Mutating a nanobody against GrlR

The target is the type III secretion system negative regulator GrlR from Nitrobacteraceae, possibly one domain of it: MLQNGLYSIAFNAGLGGSGGAGVVVLCDGVLLGGDSSLLYKGAYSQRDGKFEATVRTSRHANEIPSLFGLDEATLSFAGTIIRGDARGFGASPQVPDIRLEVHLKFRAPI

The starting nanobody, numbered sequentially along the chain: QVQLVESGGGLVQAGGSLRLSCAASGSISDVNIMGWYRQAPGKQRELVAAIGSLGATNYADSVKGRFTLSRDNAKNTVYLQMNSLKPEDTAVYYCNVFSEDDYWGQGTQVTVSS

Backbone model:
Amino acid sequence: MLQNGLYSIAFNAGLGGSGGAGVVVLCDGVLLGGDSSLLYKGAYSQRDGKFEATVRTSRHANEIPSLFGLDEATLSFAGTIIRGDARGFGASPQVPDIRLEVHLKFRAPI
Amino acid sequence: QVQLVESGGGLVQAGGSLRLSCAASGSISDVNIMGWYRQAPGKQRELVAAIGSLGATNYADSVKGRFTLSRDNAKNTVYLQMNSLKPEDTAVYYCNVFSEDDYWGQGTQVTVSS
């Protein structure tokens, strides 16, 4: 079960691809967060040990490269919940061949 | 292995409607995302709409309010209702199932005449 709270995220762009890290707050179906280059705003849901999210990204820092290479994208994520943490995958709608692997780790309650 | 069967494409006048369907058969992880991409001549393939098994949706900005994606989990089938079609919607539409592996349909042509 994903509690309301602060999570760290780690992500990879598939085998041998670039990685990154960020943070998100999950609260009652709302997802907000970011990394060094992107803001995240979206929604998530969970059921039966599974989660899904739809996340819109936008650039907040012009000189830091992003994994997606896009100033703005909407990403779909799906995955499994493991004792309050999560792992899953996502795809960019603009670059359908890029598979993102993501890990969320619970850090603090709200 | 997963097999995808697409149907519903064709020729339609601008302002008209089409409904695409895609049925997935075979062994599919229950953690997956299904949807439609499209590719027009000389353009890159782009997302049209996607939906997860829990119902989360993602629509391209260019189709919001005109296209509706729905999913029948019992049949592993997605339906794309395309309303208010424009010539710019002309493309080959590909069904996609994204899970541990990535599966694509053969594509179905949608042509919107002026």
């Amino acid at each position: 079960m994903l509690q309301n709270g602060l999570y760290s995220i780690a992500f990879n762009a598939g085998l041998g691809g670039s990685g990154g890290a960020g943070v998100v707050v999950l609260c009652d179906g709302v997802l907000l967060g970011g990394d060094s280059s992107l803001l995240y705003k979206g929604a998530y849901s969970q059921r039966d040990g599974k989660f899904e999210a739809t996340v819109r990204t936008s650039r907040h820092a012009n000189e830091i490269p992003s994994l997606f290479g896009l100033d703005e994208a909407t990403l779909s994520f799906a995955g499994t919940i493991i004792r309050g943490d999560a792992r899953g995958f996502g795809a960019s709608p603009q670059v359908p061949d890029i598979r993102l692997e993501v890990h969320l780790k619970f850090r603090a309650p709200i | 292995q997963v097999q995808l069967v697409e149907s519903g494409g064709g020729l339609v006048q601008a302002g008209g409607s089409l409904r695409l369907s895609c049925a997935a058969s075979g062994s599919i992880s229950d953690v997956n995302i299904m949807g439609w991409y499209r590719q027009a001549p000389g353009k890159q393939r782009e997302l049209v709409a996607a939906i997860g098994s829990l119902g989360a949706t993602n629509y391209a900005d260019s189709v919001k309010g005109r296209f509706t994606l729905s999913r029948d989990n019992a049949k592993n089938t997605v339906y794309l209702q395309m309303n208010s079609l424009k010539p710019e919607d002309t493309a080959v539409y590909y069904c996609n199932v994204f899970s541990e592996d990535d599966y694509w349909g053969q594509g179905t042509q949608v042509t919107v005449s002026s």

All structures and effects on binding here are computed predictions, not measurements.

The first design combines D30E, L54M and S99R. In the binder, Asp30 (CDR1) forms a salt bridge with target Lys50, Leu54 (CDR2) rests against the target stretch from Gln46 to Glu52, and Ser99 (CDR3) makes a backbone hydrogen bond to target Arg99. Predicted binding is much weaker. No reliable pose emerges, so the cause is unclear.

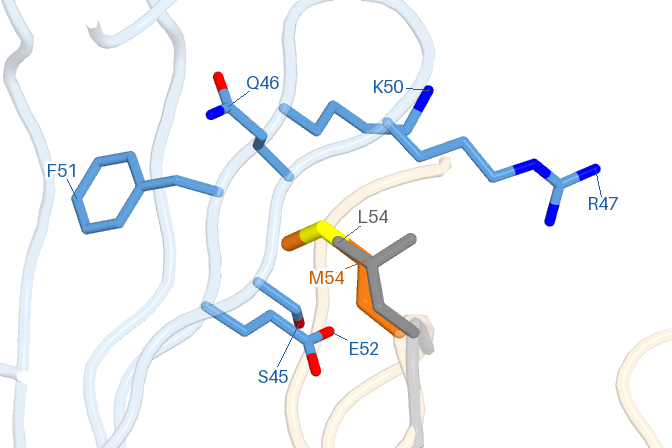
L54M overlaid on the earlier pose near target Gln46 and Glu52, with the old side chain gray, the new one orange and target residues blue. Only one of the repeated predictions is pictured each time, with dashes for its possible hydrogen bonds; the description keeps to bonds found in a majority of the models.

Next come I33T, G55R and S99D. The binder's Ile33 (CDR1) lies on target Ser76, Phe77, Ala78 and Phe89, while Gly55 (CDR2) and Ser99 bond through backbone to target Glu52 and Arg99, respectively. The modelled interaction gets far weaker, with no dependable placement. Putting polar threonine on a mostly nonpolar patch may contribute.

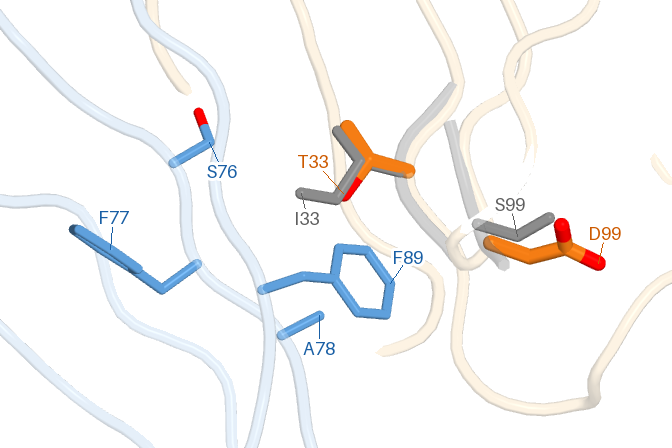
I33T and S99D overlaid on the earlier pose near target Ala78 and Phe89.

G52A, L54T and S99I alter the binder's Gly52 (CDR2), which grazes target Glu52, along with Leu54, nestled beside that glutamate, and Ser99, bonded to target Arg99. The set is predicted to be very harmful and yields no trustworthy pose. Threonine may be too small to replace leucine's packing, though nothing isolates it.

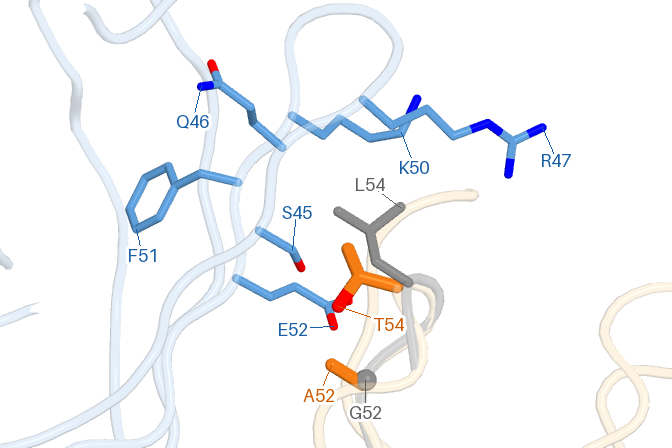
L54T and G52A overlaid on the earlier pose near target Phe51 and Glu52.

D30N, I33L and T57I replace the binder's salt bridge to target Lys50, its isoleucine over target Phe89, and Thr57 (CDR2), which has a backbone hydrogen bond to target Thr54. This design is predicted to bind much more weakly. The pose shifts: Asn30 keeps a backbone bond to the lysine, Leu33 loses target Phe77 and Phe89, and Ile57 finds no stable partner. Even an isomer of isoleucine may fit this flat strand surface poorly.

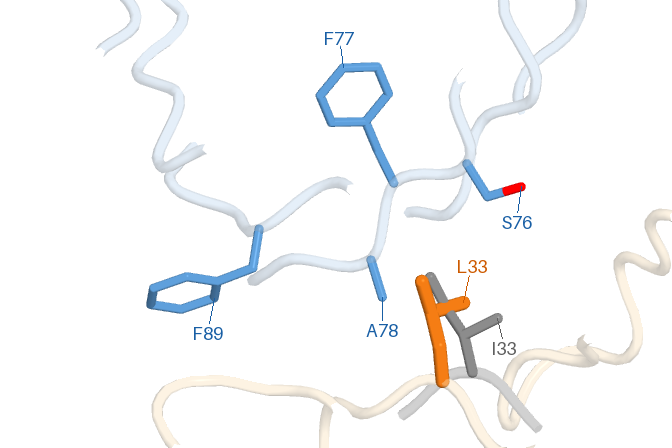
I33L beside target Ser76, Phe77, Ala78 and Phe89.

The next mutations are D30Y, S53A and D102R. Binder Asp30 pairs with target Lys50, Ser53 (CDR2) hydrogen-bonds to target Glu52, and Asp102 (CDR3) sits near the similarly charged target Asp97. The modelled interaction gets stronger, and this design becomes the incumbent. Tyr30 leans on the lysine and bonds to target Asp48's backbone, Ala53 retains only the backbone bond, and Arg102 bonds to target Pro96's backbone. Relieving charge repulsion plausibly helps, but the mutations cannot be separated here.

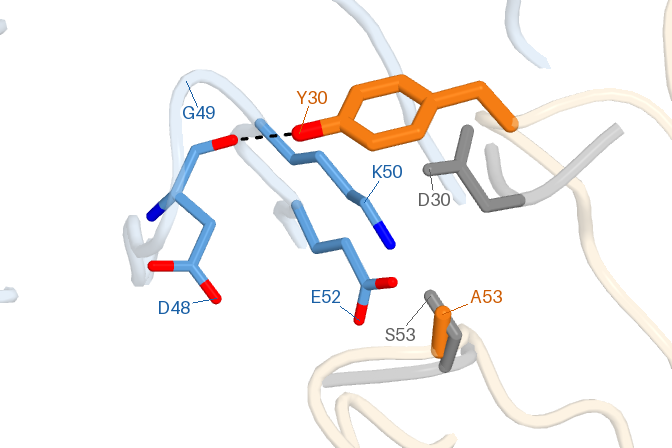
S53A and D30Y beside target Asp48, Lys50 and Glu52.

On that background, A56N, T57S and S99G change binder residues with backbone bonds to target Glu52, Thr54 and Arg99, respectively; Ala56 (CDR2) also presses against the glutamate. Predicted binding falls sharply. Asn56 keeps its bond, but Ser57 and Gly99 lose theirs, perhaps because smaller side chains leave the backbone less firmly positioned.

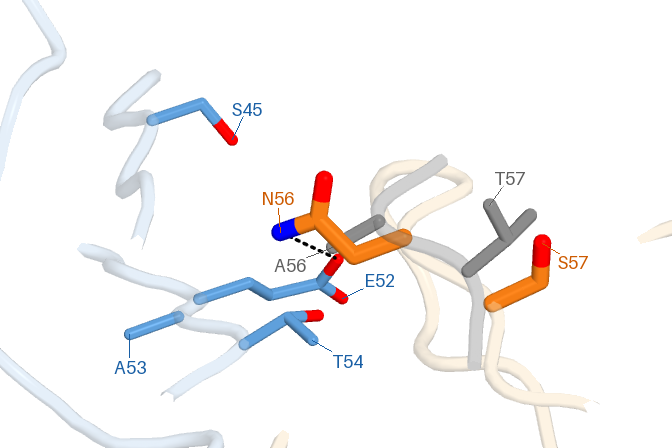
A56N and T57S beside target Glu52 and Thr54.

A56P alone changes the binder alanine that lies against and bonds to target Glu52. It is predicted to be very harmful, and no convincing pose remains. Proline lacks an amide hydrogen and restricts backbone angles, which probably disrupts CDR2's pairing with the target strand.

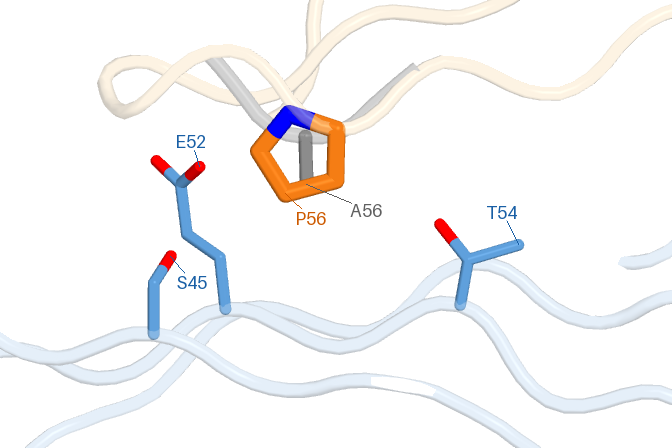
A56P beside target Ser45, Glu52 and Thr54.

Y30K, I33F and E100Y affect binder Tyr30 by target Asp48 and Lys50, Ile33 on target Ala78 and Phe89, and Glu100 (CDR3), which just brushes target Arg99. The modelled interaction weakens greatly. Lys30 hardly meets the target lysine, and Phe33 gains Phe77 but loses Phe89, while Tyr100 reaches target Gly88, Phe89 and Arg99. Like charges at position 30 or excess bulk at 33 could outweigh those additions.

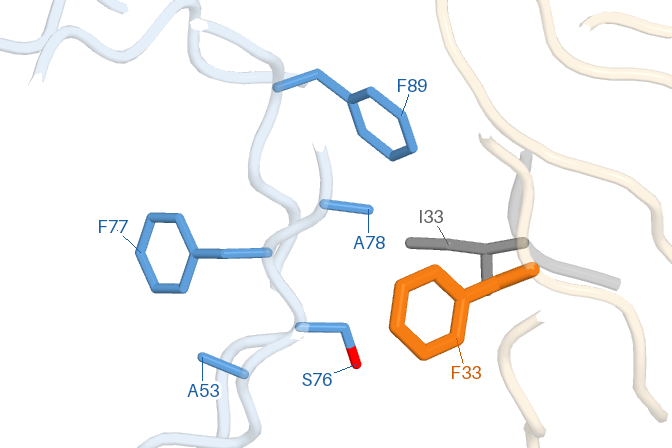
I33F beside target Ser76, Phe77, Ala78 and Phe89.

Y30D, A53S and A56G replace the binder tyrosine lying on target Lys50 and the alanines bonded to target Glu52. Predicted binding is about the same, so the incumbent stays. Asp30 regains its salt bridge, and Ser53 and Gly56 keep the backbone bonds, suggesting that small residues can preserve this pairing.

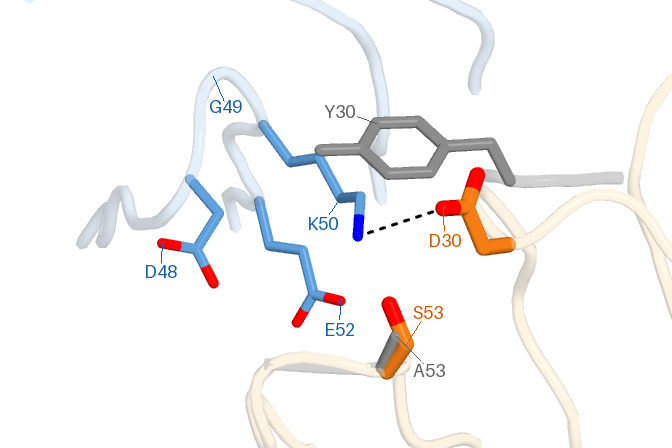
Y30D and A53S beside target Asp48, Lys50 and Glu52.

A56G, E100P and R102D alter binder Ala56 against target Glu52, Glu100 at the edge of target Arg99, and Arg102, bonded to target Pro96. The design is predicted to bind far more weakly and has no credible pose. Since Gly56 was just tolerated, the CDR3 mutations are likelier causes.

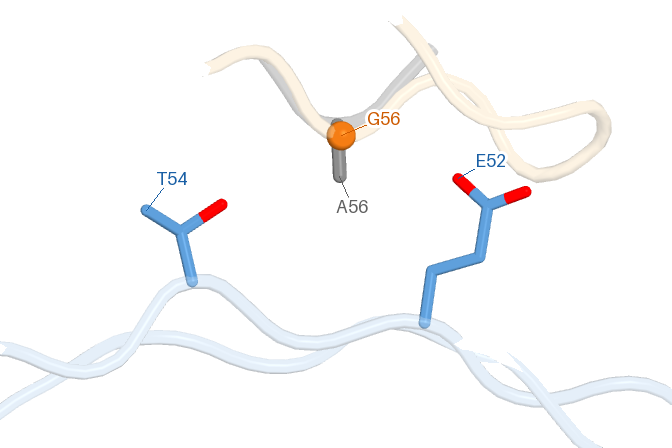
A56G overlaid on the earlier pose near target Glu52 and Thr54.

G55P replaces only the binder glycine that makes a backbone bond to target Glu52. The modelled interaction gets much weaker, leaving the placement uncertain. Proline's ring probably prevents the conformation or hydrogen bonding this turn needs.

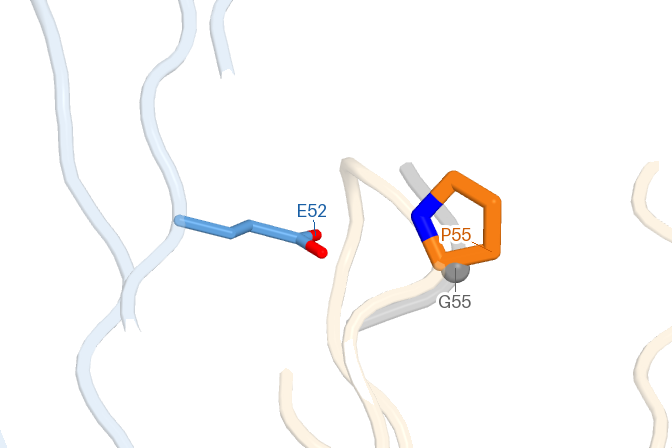
G55P overlaid on the earlier pose near target Glu52.

Y30D by itself removes the binder tyrosine that rests on target Lys50 and bonds to target Asp48. This is predicted to be helpful, giving a new incumbent that carries S53A and D102R. Asp30 contacts the lysine, though without a salt bridge here. Elsewhere, binder Ile33, Asn58 and Arg102 gain packing on target Phe77, Thr54 and Pro96, respectively, so the smaller residue may let the nanobody settle better.

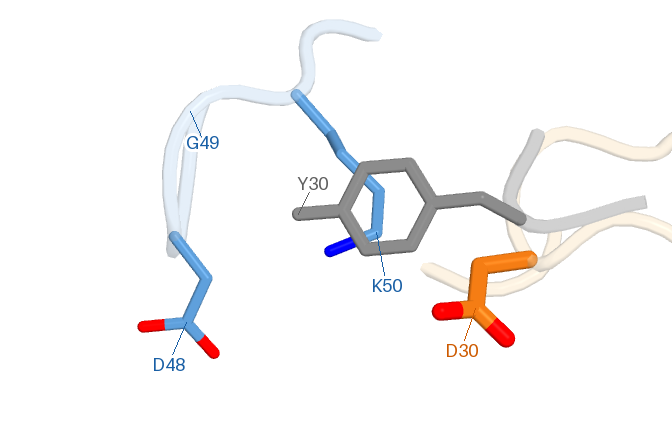
Y30D beside target Asp48, Gly49 and Lys50.

A50I, S99G and R102Y change binder Ala50 (CDR2), in light contact with target Ser76, Ser99, bonded to target Arg99, and Arg102, which lies on and bonds to target Pro96. Predicted binding drops steeply. Ile50 adds little and Gly99 keeps its bond, but Tyr102 only skims the target loop. Binder Val31 and Ile33 lose target Phe89, and Thr57 loses its bond. These losses apparently outweigh a new salt bridge from binder Glu100 to target Arg87.

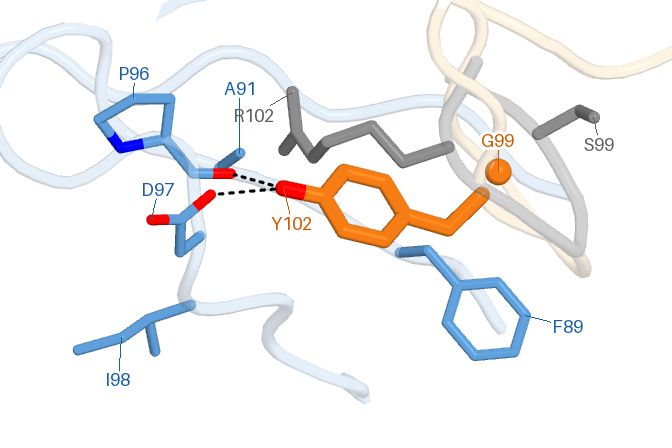
R102Y and S99G beside target Phe89, Pro96 and Asp97.

D30Q neutralizes the binder aspartate resting on target Lys50. The mutation is predicted to be harmless, with no real gain, and the incumbent stands. Gln30 both contacts and hydrogen-bonds to the lysine, suggesting that a negative charge is optional here.

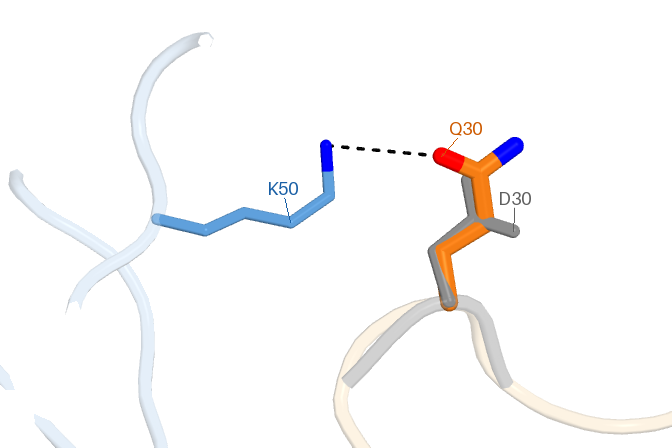
D30Q beside target Lys50.

R102D alone reverts the binder arginine that packs against and bonds to target Pro96. The design is predicted to bind more weakly. Asp102 loses the bond and scarcely reaches the proline. This isolates arginine's advantage, which probably comes from its length, its hydrogen bond donors and a charge suited to nearby target Asp97.

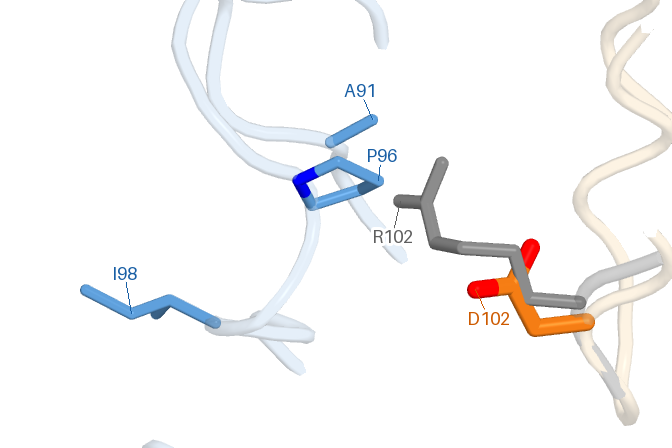
R102D beside target Ala91, Pro96 and Ile98.

A50G, A56P and R102L replace binder Ala50 near target Ser76, Ala56 bonded to target Glu52, and Arg102 on target Pro96. The combination is predicted to be very harmful, with no reliable pose. A56P did this alone, so little can be learned about the other mutations.

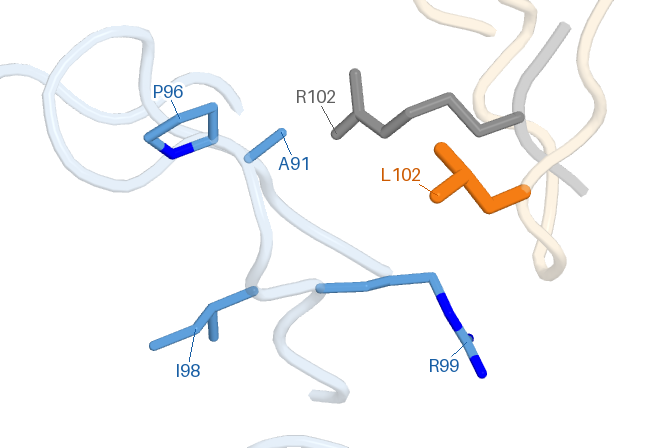
R102L overlaid on the earlier pose near target Pro96 and Arg99.

L54I changes the binder leucine touching target Gln46, Arg47, Lys50, Phe51 and Glu52. The modelled interaction is essentially unchanged, and the incumbent is kept. Ile54 trades target Lys50 for Ser45 and holds the backbone bond to Glu52, so either branched hydrophobe seems to fit.

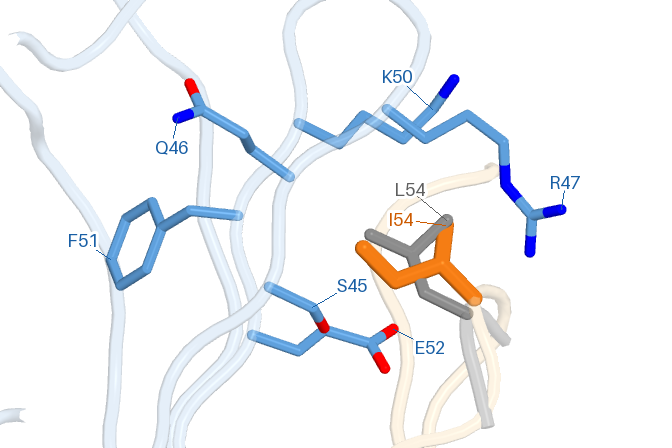
L54I beside target Ser45, Gln46, Lys50 and Glu52.

The best design overall carries S53A and D102R, has a confidently modelled interface, and is predicted to bind more tightly than the start: QVQLVESGGGLVQAGGSLRLSCAASGSISDVNIMGWYRQAPGKQRELVAAIGALGATNYADSVKGRFTLSRDNAKNTVYLQMNSLKPEDTAVYYCNVFSEDRYWGQGTQVTVSS

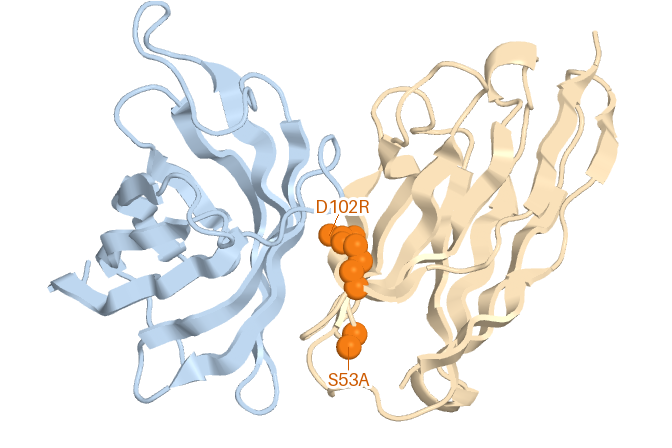
The final complex, with the target pale blue, the binder pale orange and the mutated side chains as orange spheres.

The predictions favor a binder whose CDR2, positions 53 to 57, pairs through backbone with target Glu52 and Thr54. Keep that loop's shape with small residues at 53, 55 and 56, leucine or isoleucine at 54, and no proline at 55 or 56. Ala53 is in the best design but was never tested alone.

At binder position 102, arginine is favored over aspartate beside target Pro96 and Asp97. At 30, facing target Lys50, aspartate beats tyrosine and glutamine does about as well as aspartate. Binder Val31, Ile33 and Phe98 supply nonpolar packing around target Phe89, supported elsewhere by Asn58 on target Ser76, Asp61 on target Arg56, and framework Tyr37 and Trp104 on target Pro96. Binder Ile33, Thr57 and Ser99 are safest left alone: every design changing them is predicted to bind much more weakly, although each also carries other mutations.